# Substitutions in a nanobody against a bacterial DUF503 domain-containing protein

A serine flanked by glutamates marks the middle of this site on a bacterial DUF503 domain-containing protein. It lies on a strand with exposed backbone, beside an acidic helix.

Target sequence: MVVGVLKLRFRLFGVASLKEKRKVVKGIIGRIQTHFQAAAAETDLNDLHQSAEVGVTIVGNDARLINSRLDKIVDAVEAWGLAVITESEMEIIHL

Starting nanobody: QLQLVESGGGLVQAGGSMRLSCAASGTIYLSGMGWHRQAPGKQRELVAKIFRKDPDYDDSVKGRFTISRDNTKNTVYLQMNSLKVEDTAVYYCAAGRSRDGDYDYWGQGTQVTVSS

All structures and binding outcomes here are computed rather than measured. Numbering runs sequentially along each chain, without an antibody scheme. Every substitution is in the nanobody, and each variant is compared with the parent sequence, meaning the best design up to that point.

## Arg97 to His

Arg97 in CDR3 lies against target Glu87, forms a salt bridge with Glu89 and shares a backbone hydrogen bond with Ser88, close to the like charge of Lys7. Histidine is predicted to weaken binding. It keeps only the Glu87 and Ser88 contacts, perhaps giving up Glu89 without any compensating benefit.

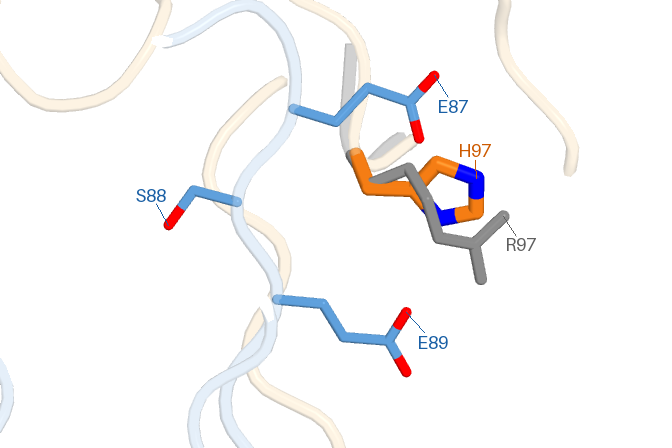
Arg97 to His, with the old side chain gray, the new one orange, and target Glu87, Ser88 and Glu89 blue. Only one of the repeated predictions is pictured each time, with dashes for its possible hydrogen bonds; the text follows the consensus of the predictions, so the two can differ.

## Arg99 to Glu

Arg99, also in CDR3, pairs with target Glu78, hydrogen bonds to the backbones of Ile85 and Thr86, and rests against Thr86. With glutamate, predicted affinity is lower. Only the Thr86 backbone bond survives, and a negative charge probably suits this acidic neighborhood poorly.

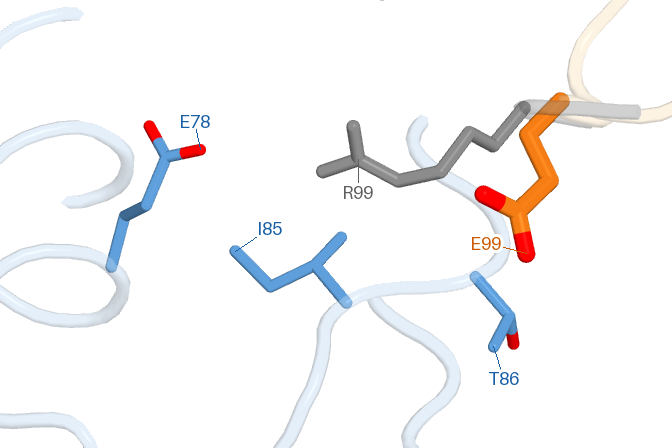
Arg99 to Glu beside target Glu78, Ile85 and Thr86.

## Arg97 to Pro

Proline replaces the arginine that spans target Glu87 to Glu89. This variant is expected to be a stronger binder and becomes the parent sequence. Pro97 retains the Glu87 and Ser88 contacts, while nanobody Ser31 gains a hydrogen bond to the Ser88 backbone. Histidine also loses the salt bridge, so proline's advantage may come from restraining the loop.

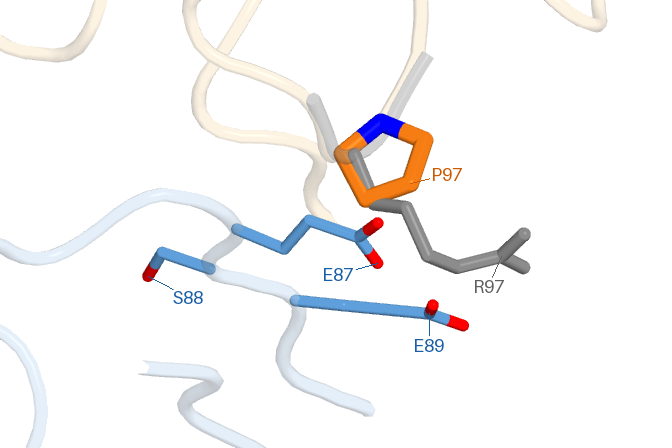
Arg97 to Pro beside target Glu87, Ser88 and Glu89.

## Leu30 to Ile and Arg52 to Lys

Leu30 in CDR1 touches target Glu89, while Arg52 in CDR2 lies on Val74 and forms salt bridges with Asp71, Asp75 and Glu78. The pair is predicted to impair binding severely. No reliable bound arrangement emerges, so contacts cannot show which of these conservative substitutions is responsible.

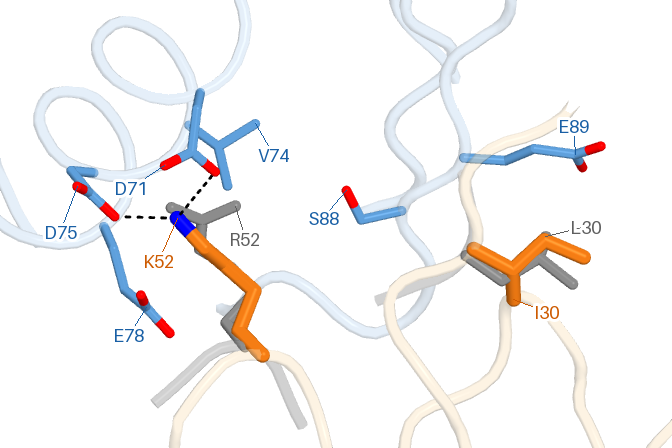
Leu30 to Ile and Arg52 to Lys, with target Asp71, Val74, Asp75, Glu78 and Glu89.

## Tyr29 to Phe and Ser31 to Arg

In CDR1, Tyr29 pairs its backbone with target Met90 and touches Met90 and Ile92. Ser31 sits against target Ser88, bonding through both backbone and side chain. Predicted affinity is far lower after these substitutions. The nanobody cannot be placed with confidence, and the much larger side chain at 31 is one possible cause.

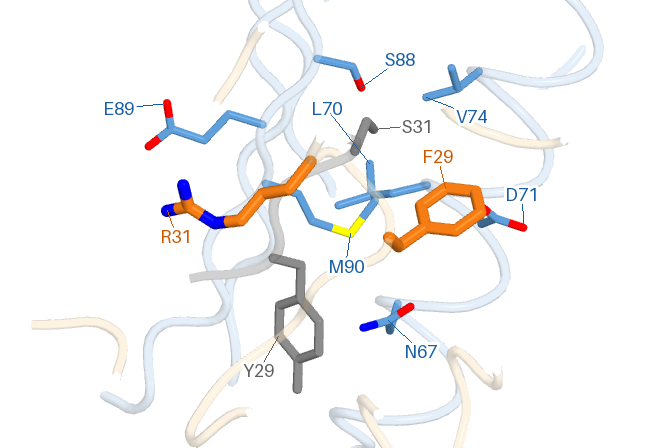
Tyr29 to Phe and Ser31 to Arg, overlaid on the parent's pose near target Ser88, Glu89 and Met90.

## Tyr29 to Phe

Here the only change removes the hydroxyl from the ring lying against target Met90 and Ile92. Predicted affinity is essentially unchanged, and the parent sequence keeps tyrosine. Phenylalanine makes the same contacts, suggesting that the hydroxyl is dispensable and that Arg31 causes the previous variant's trouble.

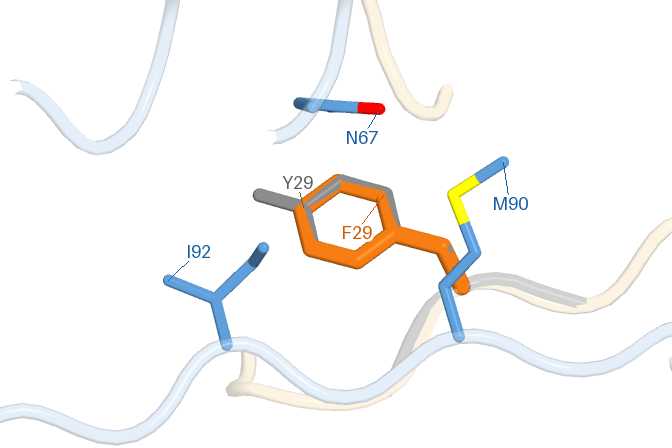
Tyr29 to Phe beside target Asn67, Met90 and Ile92.

## Tyr29 to Phe and Pro97 to Asp

The same ring change now accompanies replacement of Pro97, which contacts target Glu87 and Ser88. The result is expected to be a much weaker binder. Asp97 keeps those contacts but puts negative charge near target Glu87 and Glu89. Phe29 loses its packing against Met90, and Ser31 loses its added bond. Since Phe29 alone is tolerated, repulsion and the loss of proline are the likely causes.

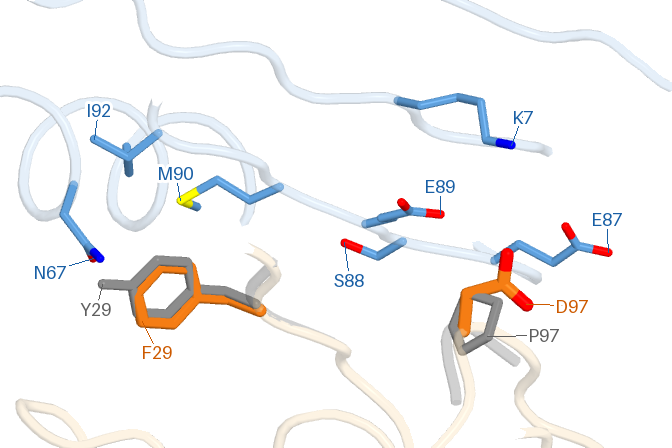
Tyr29 to Phe and Pro97 to Asp, with target Glu87, Glu89, Met90 and Ile92.

## Ile28 to Val and Arg52 to His

Ile28 in CDR1 rests on target Glu89 and Glu91, and Arg52 engages Val74 and the helix's carboxylates. Together the substitutions are predicted to improve binding, and both carry forward.

Val28 keeps its neighbors, while His52 stays on Val74 and hydrogen bonds to Asp75. Target Asp71 now pairs with nanobody Lys53 and hydrogen bonds to framework Asn71. The shorter histidine may let these residues reach the helix, although neither substitution is tested alone.

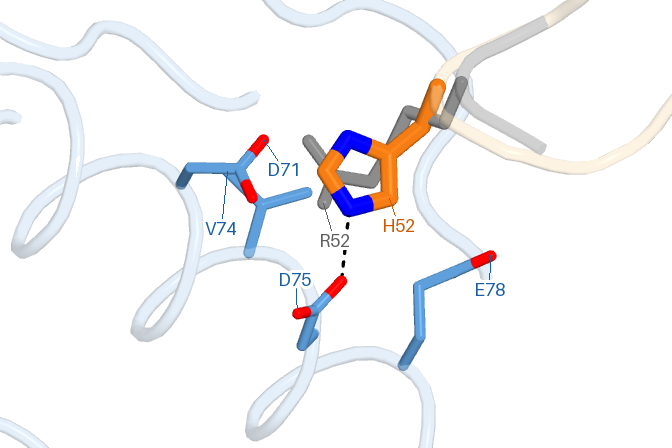
Arg52 to His beside target Asp71, Val74, Asp75 and Glu78.

## Leu30 to Ile and Lys53 to Gly

Leu30 contacts target Glu89, and Lys53 bridges Asp71 and Asp75. Replacing both is predicted to weaken binding sharply. The modelled complex is too uncertain to interpret. Glycine cannot supply lysine's salt bridges, but Ile30 also appears in an earlier large loss, so either could contribute.

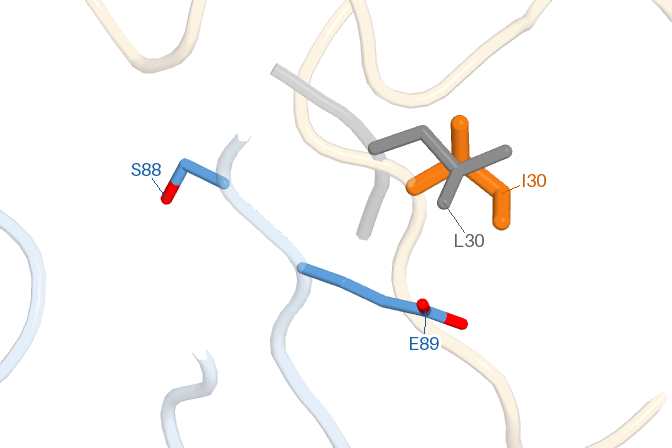
Leu30 to Ile beside target Ser88 and Glu89.

## Arg99 to Val

A short, branched side chain replaces the arginine reaching target Glu78, Ile85 and Thr86. The substitution is predicted to impair binding. Val99 preserves the Thr86 contacts but, like glutamate, loses Glu78 and Ile85, suggesting that arginine's long reach and charged tip matter.

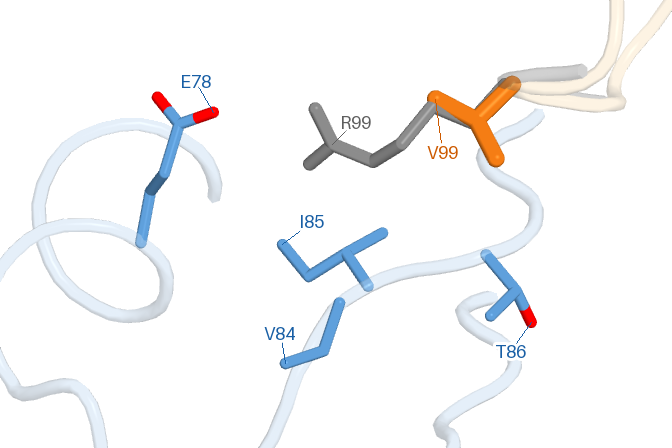
Arg99 to Val beside target Glu78, Val84, Ile85 and Thr86.

## Leu30 to Tyr and Asp54 to His

Leu30 leans on target Glu89. Asp54 in CDR2 has no consistent partner, although it is near target Glu78 in the starting design. Predicted affinity is higher, and both substitutions join the parent sequence. Tyr30 still lies against Glu89, and His54 hydrogen bonds to Glu78. Trading an acid for a hydrogen bond donor plausibly helps, but tyrosine's contribution cannot be separated out.

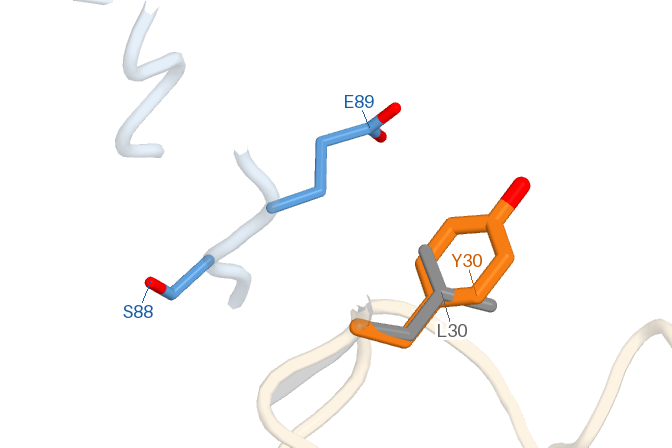
Leu30 to Tyr beside target Ser88 and Glu89.

## Tyr29 to Asn and Pro97 to Gln

Tyr29 covers target Met90, and Pro97 meets Glu87 and Ser88. This combination is expected to be a far weaker binder. Gln97 adds a hydrogen bond to Glu87 and contact with Glu89, but Asn29 retains only its backbone bond, and nanobody Thr27 loses its bond to target Ile92. Losing the aromatic ring, proline's rigidity or both may outweigh the additions.

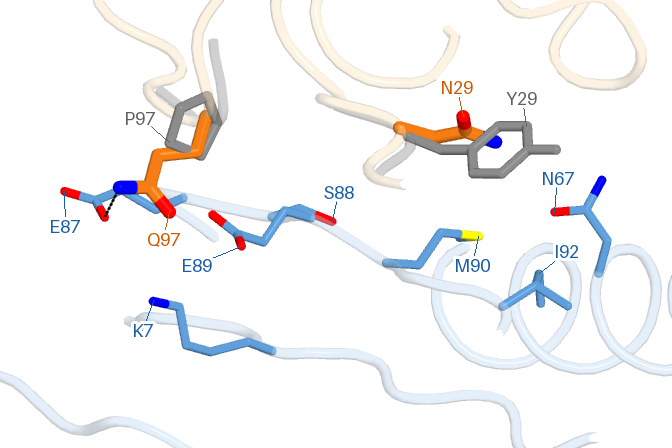
Tyr29 to Asn and Pro97 to Gln, with target Glu87, Glu89, Met90 and Ile92.

## Ser31 to Arg and Ser98 to Ala

Ser31 bonds to target Ser88, whereas Ser98 in CDR3 only grazes Thr86 and Glu87. Changing both is predicted to weaken binding greatly. No dependable pose results, as in the earlier Arg31 variant, which makes arginine the likelier cause.

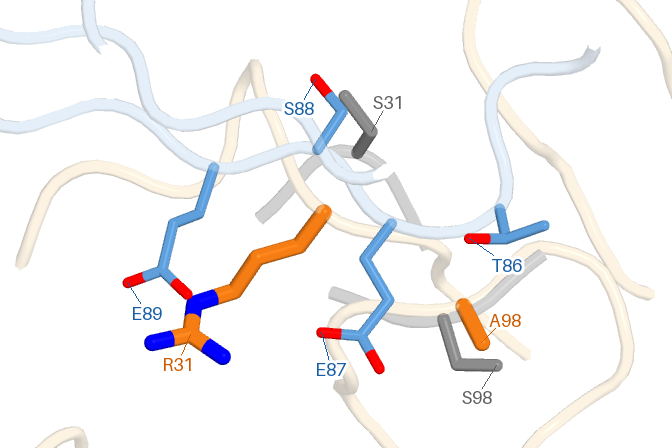
Ser31 to Arg and Ser98 to Ala, overlaid on the parent's pose near target Thr86 through Glu89.

## Phe51 to Tyr and Ser98 to Asn

Phe51 in CDR2 nestles against target Ile85, Glu87 and Ser88, with Ser98 at the interface's fringe. Predicted affinity is much lower for this variant. Both new residues only brush the strand, and Pro97 loses its packing against Glu87. The added hydroxyl may not fit, though Asn98 could also disturb CDR3.

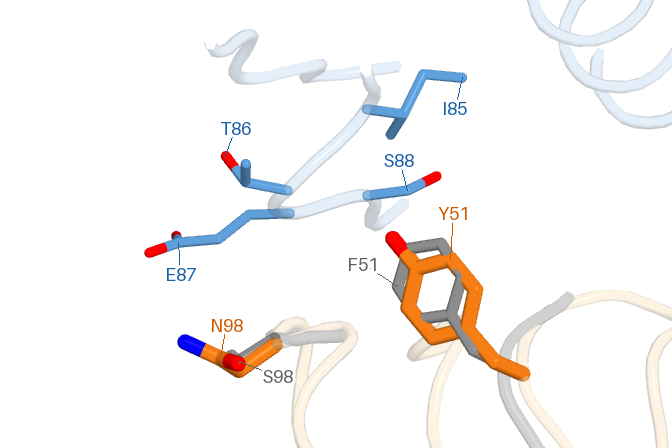
Phe51 to Tyr and Ser98 to Asn, with target Ile85 through Ser88.

## Ser31 to Arg

The serine bonded to target Ser88 is now replaced by itself. This is predicted to impair binding severely. Arg31 finds no stable partner and the nanobody shifts: Tyr29 meets the target helix, and Thr27 leaves Glu91 and Ile92. Arginine alone is enough for a large loss, probably because it cannot fit where the backbones approach closely.

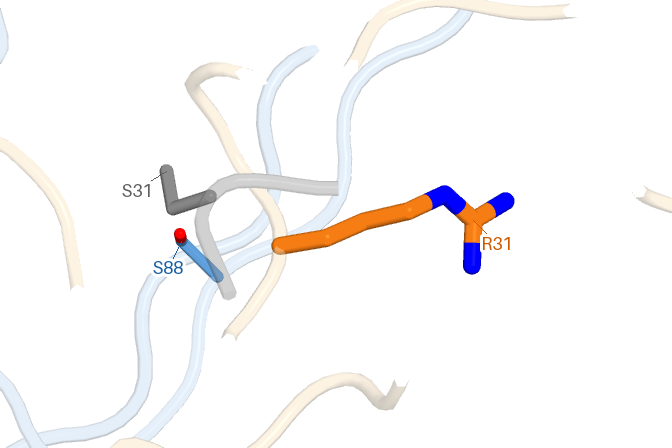
Ser31 to Arg beside target Ser88.

## Tyr30 to His and Lys53 to Arg

Tyr30 rests on target Glu89, while Lys53 pairs with Asp71 and Asp75. The variant is expected to be a weaker binder. His30 adds a hydrogen bond to Glu89, but Arg53 holds only Asp75. The missing Asp71 bridge may explain the drop, as may the smaller ring at 30.

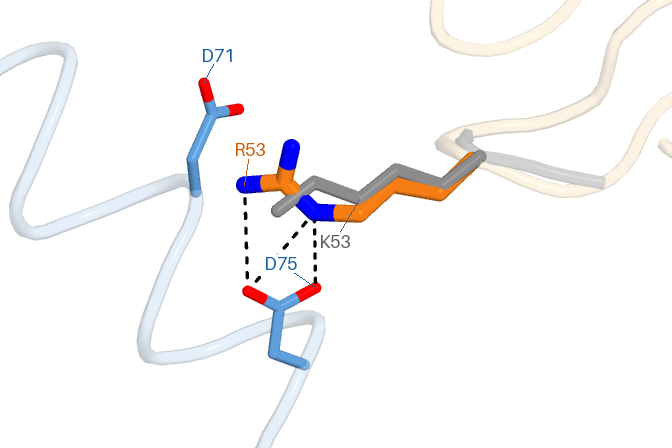
Lys53 to Arg beside target Asp71 and Asp75.

## The resulting design and what the target favors

The best design carries Ile28 to Val, Leu30 to Tyr, Arg52 to His, Asp54 to His and Arg97 to Pro. Its predicted affinity is far higher than the starting nanobody's, and its interface is modelled confidently.

Final sequence: QLQLVESGGGLVQAGGSMRLSCAASGTVYYSGMGWHRQAPGKQRELVAKIFHKHPDYDDSVKGRFTISRDNTKNTVYLQMNSLKVEDTAVYYCAAGPSRDGDYDYWGQGTQVTVSS

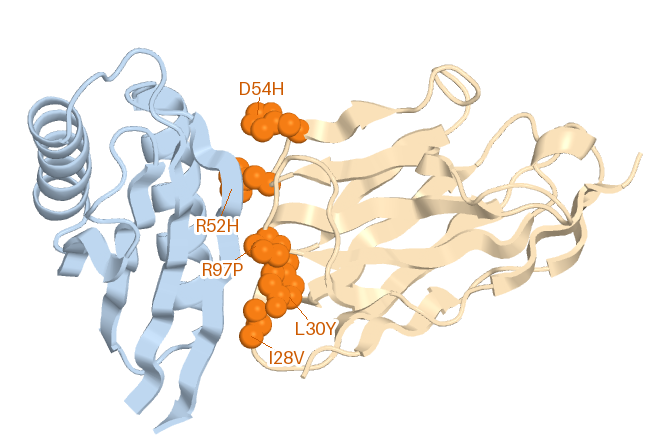
The final complex, with the target pale blue, the nanobody pale orange and the substituted side chains as orange spheres.

The predictions favor backbone pairing along the target strand: nanobody Thr27 with Ile92, Tyr29 with Met90, Ser31 and Pro97 with Ser88, and Arg99 with Thr86. The preferred side chains there are an aromatic ring at 29, a small serine at 31 and proline at 97. Val28, Tyr30 and Phe51 supply packing, though their support comes only from paired substitutions.

Toward the acidic helix, the predictions favor well-placed cations and hydrogen bond donors: Lys53 for target Asp71 and Asp75, His52 for Asp75, and Arg99 and His54 for Glu78. They argue against bulk at 31, acids at 97 or 99, and shortening Arg99. Positive charge alone is a poor guide, since predicted affinity rises in variants that give up the salt bridges of Arg52 or Arg97.